The target was an acylphosphatase from Planctomycetota.

Target sequence: MSIESNQERCCVSDITERILFSGKVQGVGFRWTTERIAARLFLRGFVCNLPDGRVETVVAGSAVSIQQLVEKLQERFGLGLTDVQRQTLEPAHEFTEFVIRR

Starting minibinder: SIDDWSLDDALDFAYYIKYEYSNFPEIIKIFKELDIDALFKSDEDDKRKLKILKKYAKIIKKILQ

The two are predicted to dock like this:
Amino acid sequence: MSIESNQERCCVSDITERILFSGKVQGVGFRWTTERIAARLFLRGFVCNLPDGRVETVVAGSAVSIQQLVEKLQERFGLGLTDVQRQTLEPAHEFTEFVIRR
Amino acid sequence: SIDDWSLDDALDFAYYIKYEYSNFPEIIKIFKELDIDALFKSDEDDKRKLKILKKYAKIIKKILQ
């Protein structure tokens, strides 16, 4: 039995989610905050600004850690974060690190 | 690298640093000189705003290295 929330590596429950954040999310520190939280939660993937004003992240790791990422972003950006759309991607994606993609 | 940043990239970094390092004296001093909100609202063109923000980003990275 693996305890993913306390380990530095992937385990059997890793998933990949595409998450779209809407609101006042560009040019306000959102991408850098996402990268910092993701790193601390041992998540991999990327975050980028979309031309339509949204922020996209594709994030791989445990479902618990991905939920924590979303919750911490909602807490930090509060009223500015007006919508969160989530989609599990199949098959799960392989990433080696979490990066800000421009 | 900082040289490749768009204005959105530079604003993103500046707001992130201001929030994340709000209790670091050297960072506090930077944001007494650089008022991000005032710069954003100013009549300066985007190229000028970006130049200013890149200058401070380079200083910040040296402080935090």

All structures and binding effects described here are model predictions, and none was measured experimentally.

The first mutant was Y19E. In the starting design, our initial baseline, Y19 lay on the binder's first helix and rested against the target's R76. Predicted affinity after Y19E stood below that of the baseline, so the tyrosine stayed. The glutamate still touched R76 but formed no salt bridge with it. An opposite charge looks attractive beside an arginine, but the broad face of an aromatic ring probably made the better partner here.

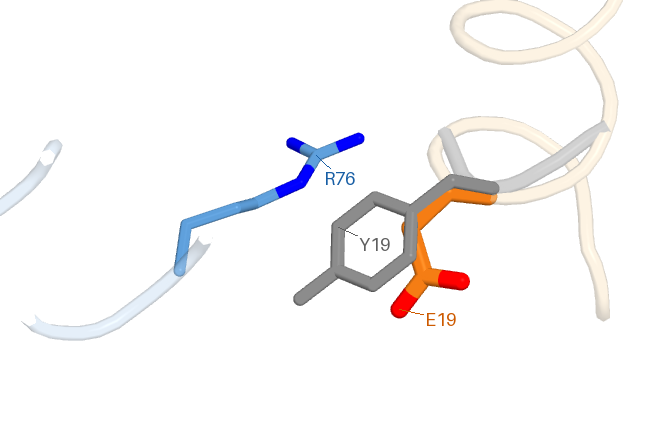
Y19E beside the target's R76, with the old side chain in gray, the new one in orange and target residues in blue. Each close-up shows one of several predicted models, with close polar atoms joined by dashes; the description keeps to bonds found in a majority of the models.

Next came D9E+D12F, both on the same helix. The binder's D9 formed salt bridges with the target's R31 and R102. Its D12 lay against G27, G29, R31 and W32 of the target, hydrogen-bonded to the backbone from V28 through R31, and also paired with the R31 side chain. When we introduced both mutations, we saw far looser predicted binding, and neither was kept. The model could no longer place the binder with confidence. Either a longer acid at position 9 or a ring at position 12 might have been responsible, and this mutant could not separate them.

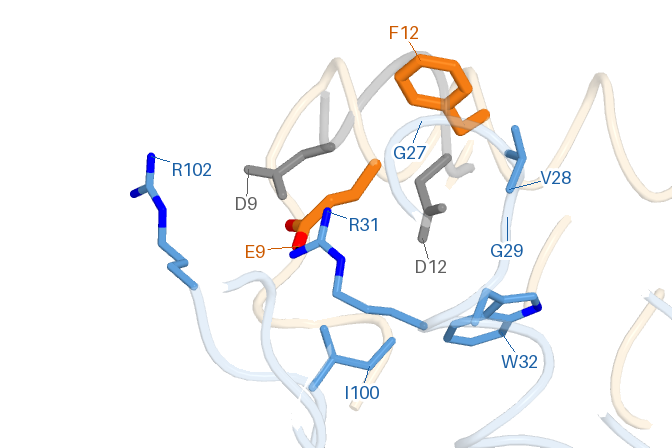
D9E+D12F with the target's G27, V28, G29, R31, W32 and R102 among the surrounding residues.

D12F was then made alone, replacing the aspartate that held the target's backbone and R31 while leaving the binder's D9 in place. Under this mutation, computed affinity moved sharply downward, and the baseline stood. Again there was no reliable bound structure, so D12F was damaging enough without D9E. In acylphosphatases, this glycine-rich loop and the arginine after it cradle the substrate's phosphate. A run of backbone NH groups beside a positive charge suits a small anion, and phenylalanine presumably brought too much bulk while offering neither charge nor hydrogen bonds.

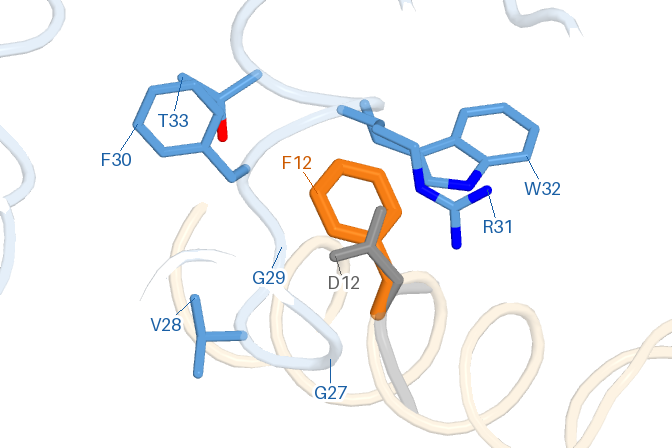
D12F laid onto the earlier design's pose, with target residues G27 through T33.

D8S changed an aspartate on the binder's first helix that only grazed the target's Q26, G27, R31 and N49. Set against the baseline, the mutant had the advantage in predicted binding, and it became the new baseline. The serine made a hydrogen bond to N49, on a strand of the target. Its short hydroxyl apparently fitted where the carboxylate had found no steady partner, and removing a charge so near the binder's D9 and D12 may also have eased repulsion among the acids.

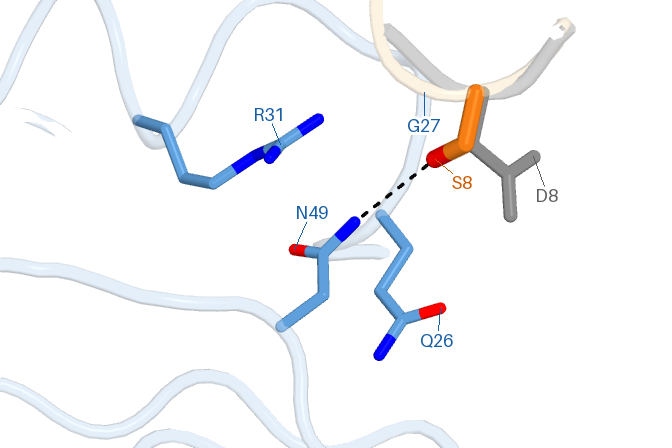
D8S near the target's Q26, G27, R31 and N49.

On that background came D4W+Y15Q. The binder's D4, in the loop before the first helix, just brushed the target's R102, while Y15 lay against the target's G27 and V28. With both mutations made, binding was expected to be comparable, and the baseline was retained. W4 found no lasting contact, and Q15 kept V28 but not G27. Elsewhere, the binder's D12 gained a hydrogen bond to the backbone of W32 but stopped packing against R31, and D9 lost its hold on R102. The ring at position 15 seemed dispensable, although opposing effects of the two mutations could have cancelled.

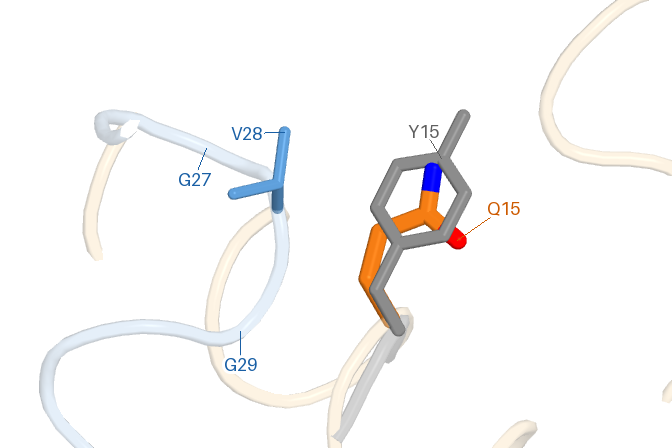
Y15Q beside the target's G27, V28 and G29.

Y16L replaced a binder tyrosine that lay across W32, T33 and R36 on a target helix. Modelled affinity after the mutation stood far below that of the baseline, and it was dropped. No convincing arrangement of the complex emerged. Leucine is hydrophobic and comfortable in a helix, but it is shorter than tyrosine and has no flat face or hydroxyl. A surface made of tryptophan, threonine and arginine probably called for that reach and shape more than for greasiness alone.

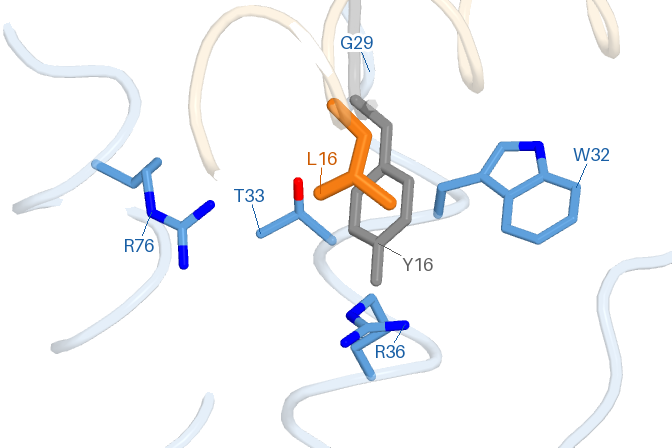
Y16L with the target's G29, W32, T33, R36 and R76.

F13N altered a binder phenylalanine whose partner was the target's W32. When we introduced the asparagine, we saw tighter predicted binding, and the baseline now carried D8S+F13N. N13 still sat against W32, so the contacts alone did not explain the gain. One possibility is crowding: the binder's W5, D12 and Y16 already surrounded that tryptophan, and a smaller side chain may have let them settle around it more easily.

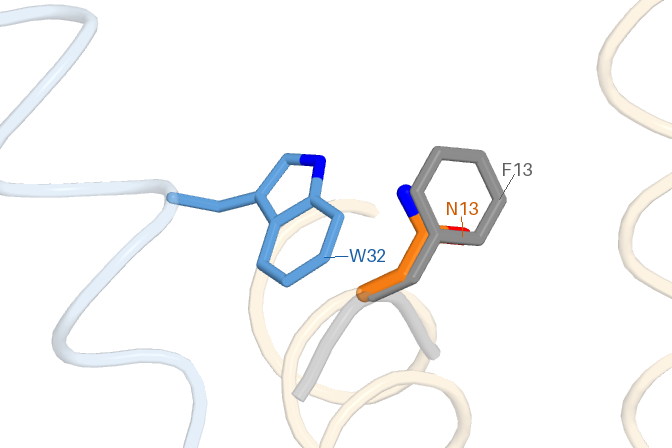
F13N next to the target's W32.

Y19K returned to the binder tyrosine that rested on the target's R76. Under this mutation, predicted affinity fell steeply, and the tyrosine was again retained. The model gave no trustworthy placement of the binder. Lysine would have set a positive charge beside the arginine, but since glutamate had also fared worse, charge could not be the whole story. The likeliest reading was that both mutants missed the ring, with repulsion adding a further penalty for lysine.

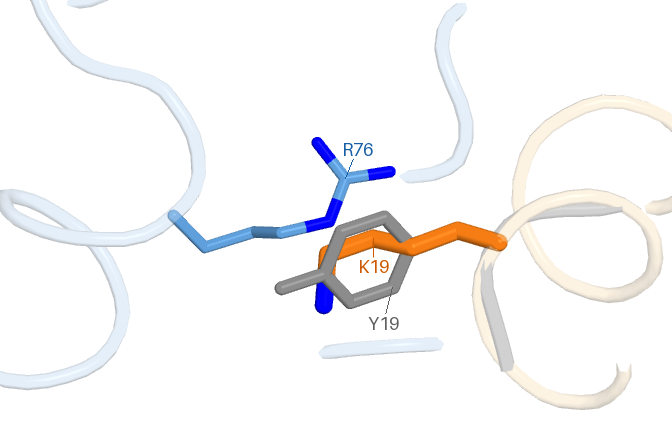
Y19K laid onto the earlier design's pose, beside the target's R76.

S1P changed the binder's N-terminal residue, which made only glancing contact with the target's R102. Between mutant and baseline, computed binding was about a tie, and the mutation was not carried forward. The proline had no persistent contact with the target. A loose chain end at the edge of the interface probably had little to gain or lose.

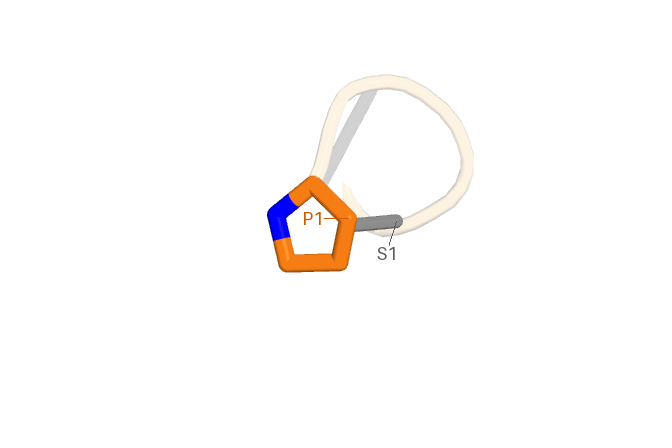
S1P, with no target residue close enough to be drawn.

D4E+F40I combined a mutation at the binder's loop aspartate, which skimmed the target's R102, with one on the binder's third helix, where F40 had no regular contact with the target. With this pair, binding was predicted to be better, and both mutations joined D8S+F13N in the baseline. E4 still only skimmed R102, and I40 stayed out of the interface, so the contacts offered no explanation. The longer acid might have felt the arginine's charge more, or isoleucine might have adjusted the binder's own packing, but neither was tested alone.

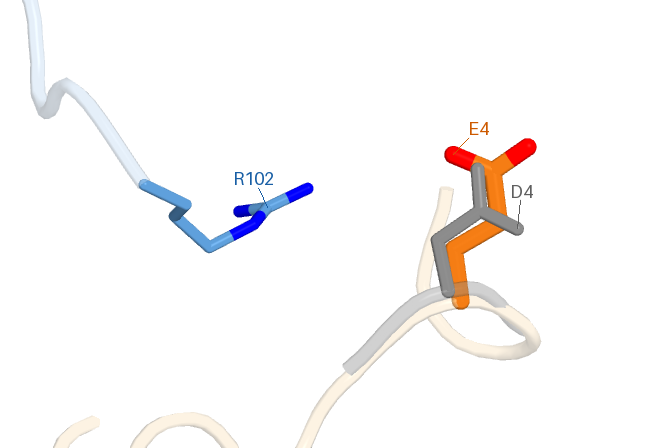
D4E near the target's R102.

D12Q replaced the binder aspartate that, in this baseline, hydrogen-bonded to the backbone of the target's G27, V28, G29 and R31, formed a salt bridge with R31 and lay against W32. Predicted affinity after D12Q stood far below the baseline's, and it was discarded. The bound position became uncertain. Glutamine can make hydrogen bonds, but it is neutral and longer than aspartate. Taken with D12F, this suggested that the pocket needed a compact negative group, and that polarity was not enough.

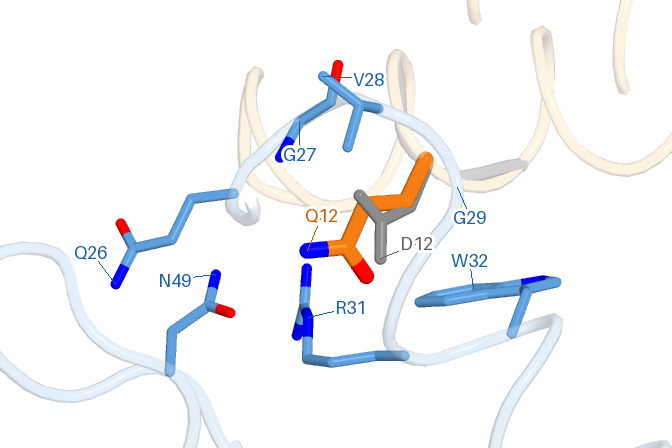
D12Q laid onto the earlier design's pose, with the target's Q26 through G29, R31, W32 and N49.

E20F removed a glutamate on the binder's first helix that formed salt bridges with the target's R36 and R40. When we introduced it, modelled binding held about steady, and the baseline was unchanged. The phenylalanine lay against the target's T33 and R36. An aromatic face can pack along an arginine, and that contact apparently made up for the lost ion pairs, which are often worth only a modest amount when exposed to water.

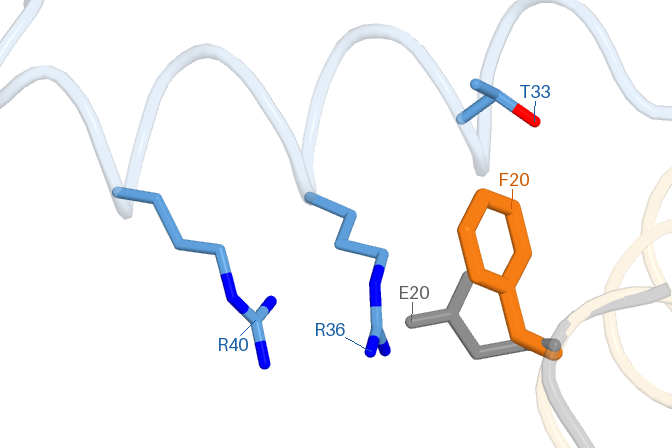
E20F with the target's T33, R36 and R40.

N13Y+E20V changed both the binder asparagine beside the target's W32 and the glutamate paired with the target's R36 and R40. Under these mutations, computed affinity moved a long way downward, and neither was adopted. Y13 still touched W32, and the binder's D12 picked up packing against G27, but V20 scarcely reached R36. Valine supplied neither glutamate's salt bridges nor phenylalanine's broad surface, and it is a poorer helix former. Tyrosine also put a ring back where removing one had helped. Both could have contributed, in unknown shares.

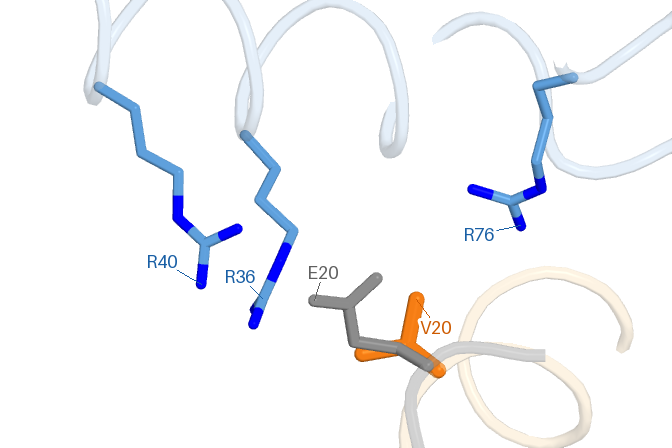
E20V near the target's R36, R40 and R76.

D12N+Y19F made two conservative substitutions, at the binder aspartate held by the target's backbone and R31, and at the binder tyrosine on the target's R76. Against this mutant, the baseline had a large advantage in predicted binding and was kept. The model could not settle on a dependable complex. Asparagine is nearly the shape of aspartate but lacks its charge, so the earlier results at position 12 made it the natural suspect. Y19F was never tried alone, however, which left the value of that tyrosine's hydroxyl unresolved.

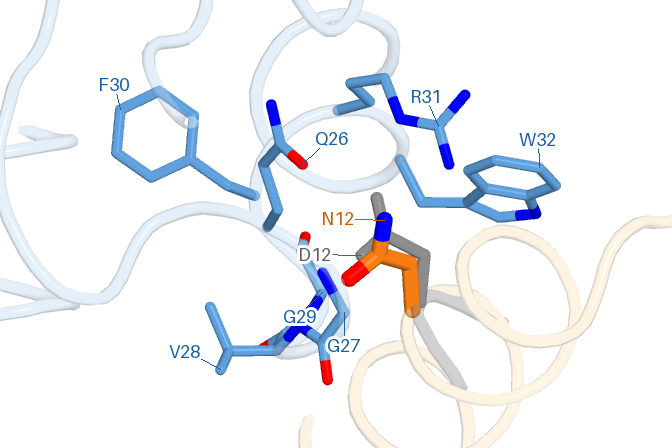
D12N laid onto the earlier design's pose, with target residues Q26 through W32.

N13F put the original phenylalanine in place of the binder asparagine touching the target's W32, this time with D4E+F40I present. With that mutation, binding was expected to be poorer, and the asparagine stayed. F13 lay against W32 as before. The binder's D12 exchanged its backbone hydrogen bond to G27 for one to F30 and now packed against G27. That rearrangement hinted that bulk at position 13 altered how the neighbouring aspartate was seated, which would fit both F13N and the tyrosine double mutant.

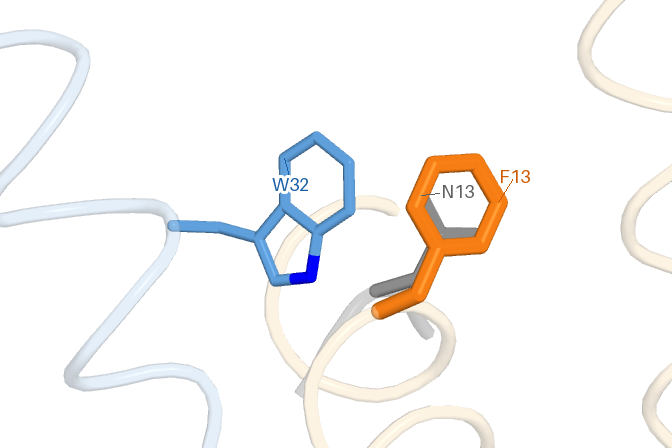
N13F next to the target's W32.

D9V replaced the binder aspartate that bridged the target's R31 and R102 and by now also touched W32. Modelled affinity after D9V stood far below that of the baseline, and the mutation was rejected. No bound structure could be assigned with confidence. Valine could pair with neither arginine, and its branched side chain may also have disfavored the helix. Unlike the salt bridges at position 20, those at position 9 may have been hard to do without.

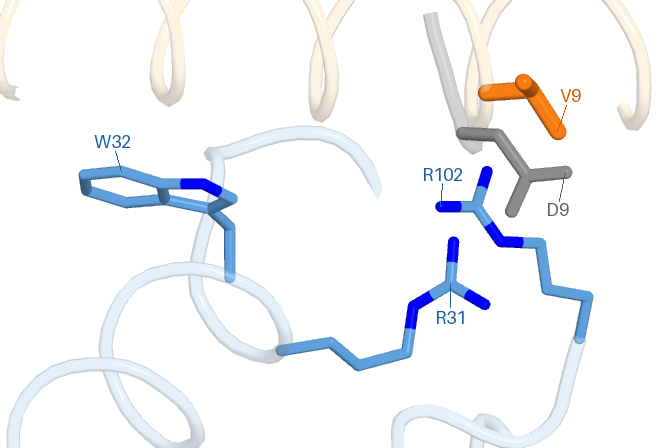
D9V with the target's R31, W32 and R102.

L11Y enlarged a leucine on the binder's first helix that rested on the target's G27. When we introduced the tyrosine, we saw much looser predicted binding, and the leucine was retained. Y11 still contacted G27, and the binder's D12 gained packing there too, so no lost contact accounted for the drop. Because glycine has no side chain, position 11 faced the loop's backbone directly, and a large, rigid ring may have pushed on the loop or strained the binder's own packing.

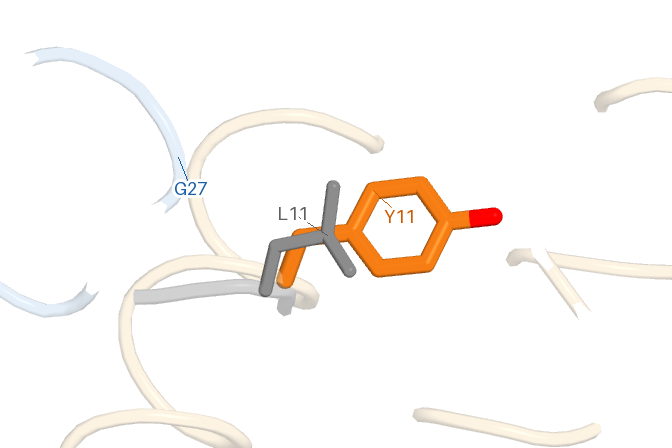
L11Y beside the target's G27.

The best design overall was therefore D4E+D8S+F13N+F40I. Its predicted binding was far better than that of the starting design, and its interface was modelled with confidence.

Final minibinder: SIDEWSLSDALDNAYYIKYEYSNFPEIIKIFKELDIDALIKSDEDDKRKLKILKKYAKIIKKILQ

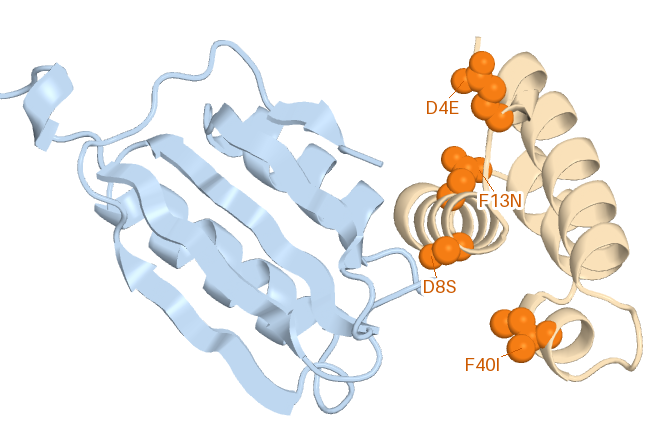
The whole final complex, with the target in pale blue, the binder in pale orange and the side chains that differ from the start as orange spheres.

For this target, the predictions favored a helix that placed an aspartate, binder position 12, against the target's backbone from G27 to R31, with a second aspartate at position 9 bridging the target's R31 and R102. Every mutant that replaced either one fared far worse. They also favored tyrosines at binder position 16, over the target's W32, T33 and R36, and at position 19, against R76. Close to the aspartates, modest side chains did best: serine at 8 to hydrogen-bond with the target's N49, leucine at 11 on G27, and asparagine at 13 beside W32, which the binder's W5 also touched.

Binder position 20 accepted either a glutamate or a phenylalanine against the target's R36, and positions 1 and 15 appeared tolerant, though 15 was changed only in a double mutant. E4 and I40 were favored as a pair. The predictions argued against neutral replacements for the two aspartates, aromatic rings at 11 or 13, leucine at 16, and a charged side chain of either sign at 19.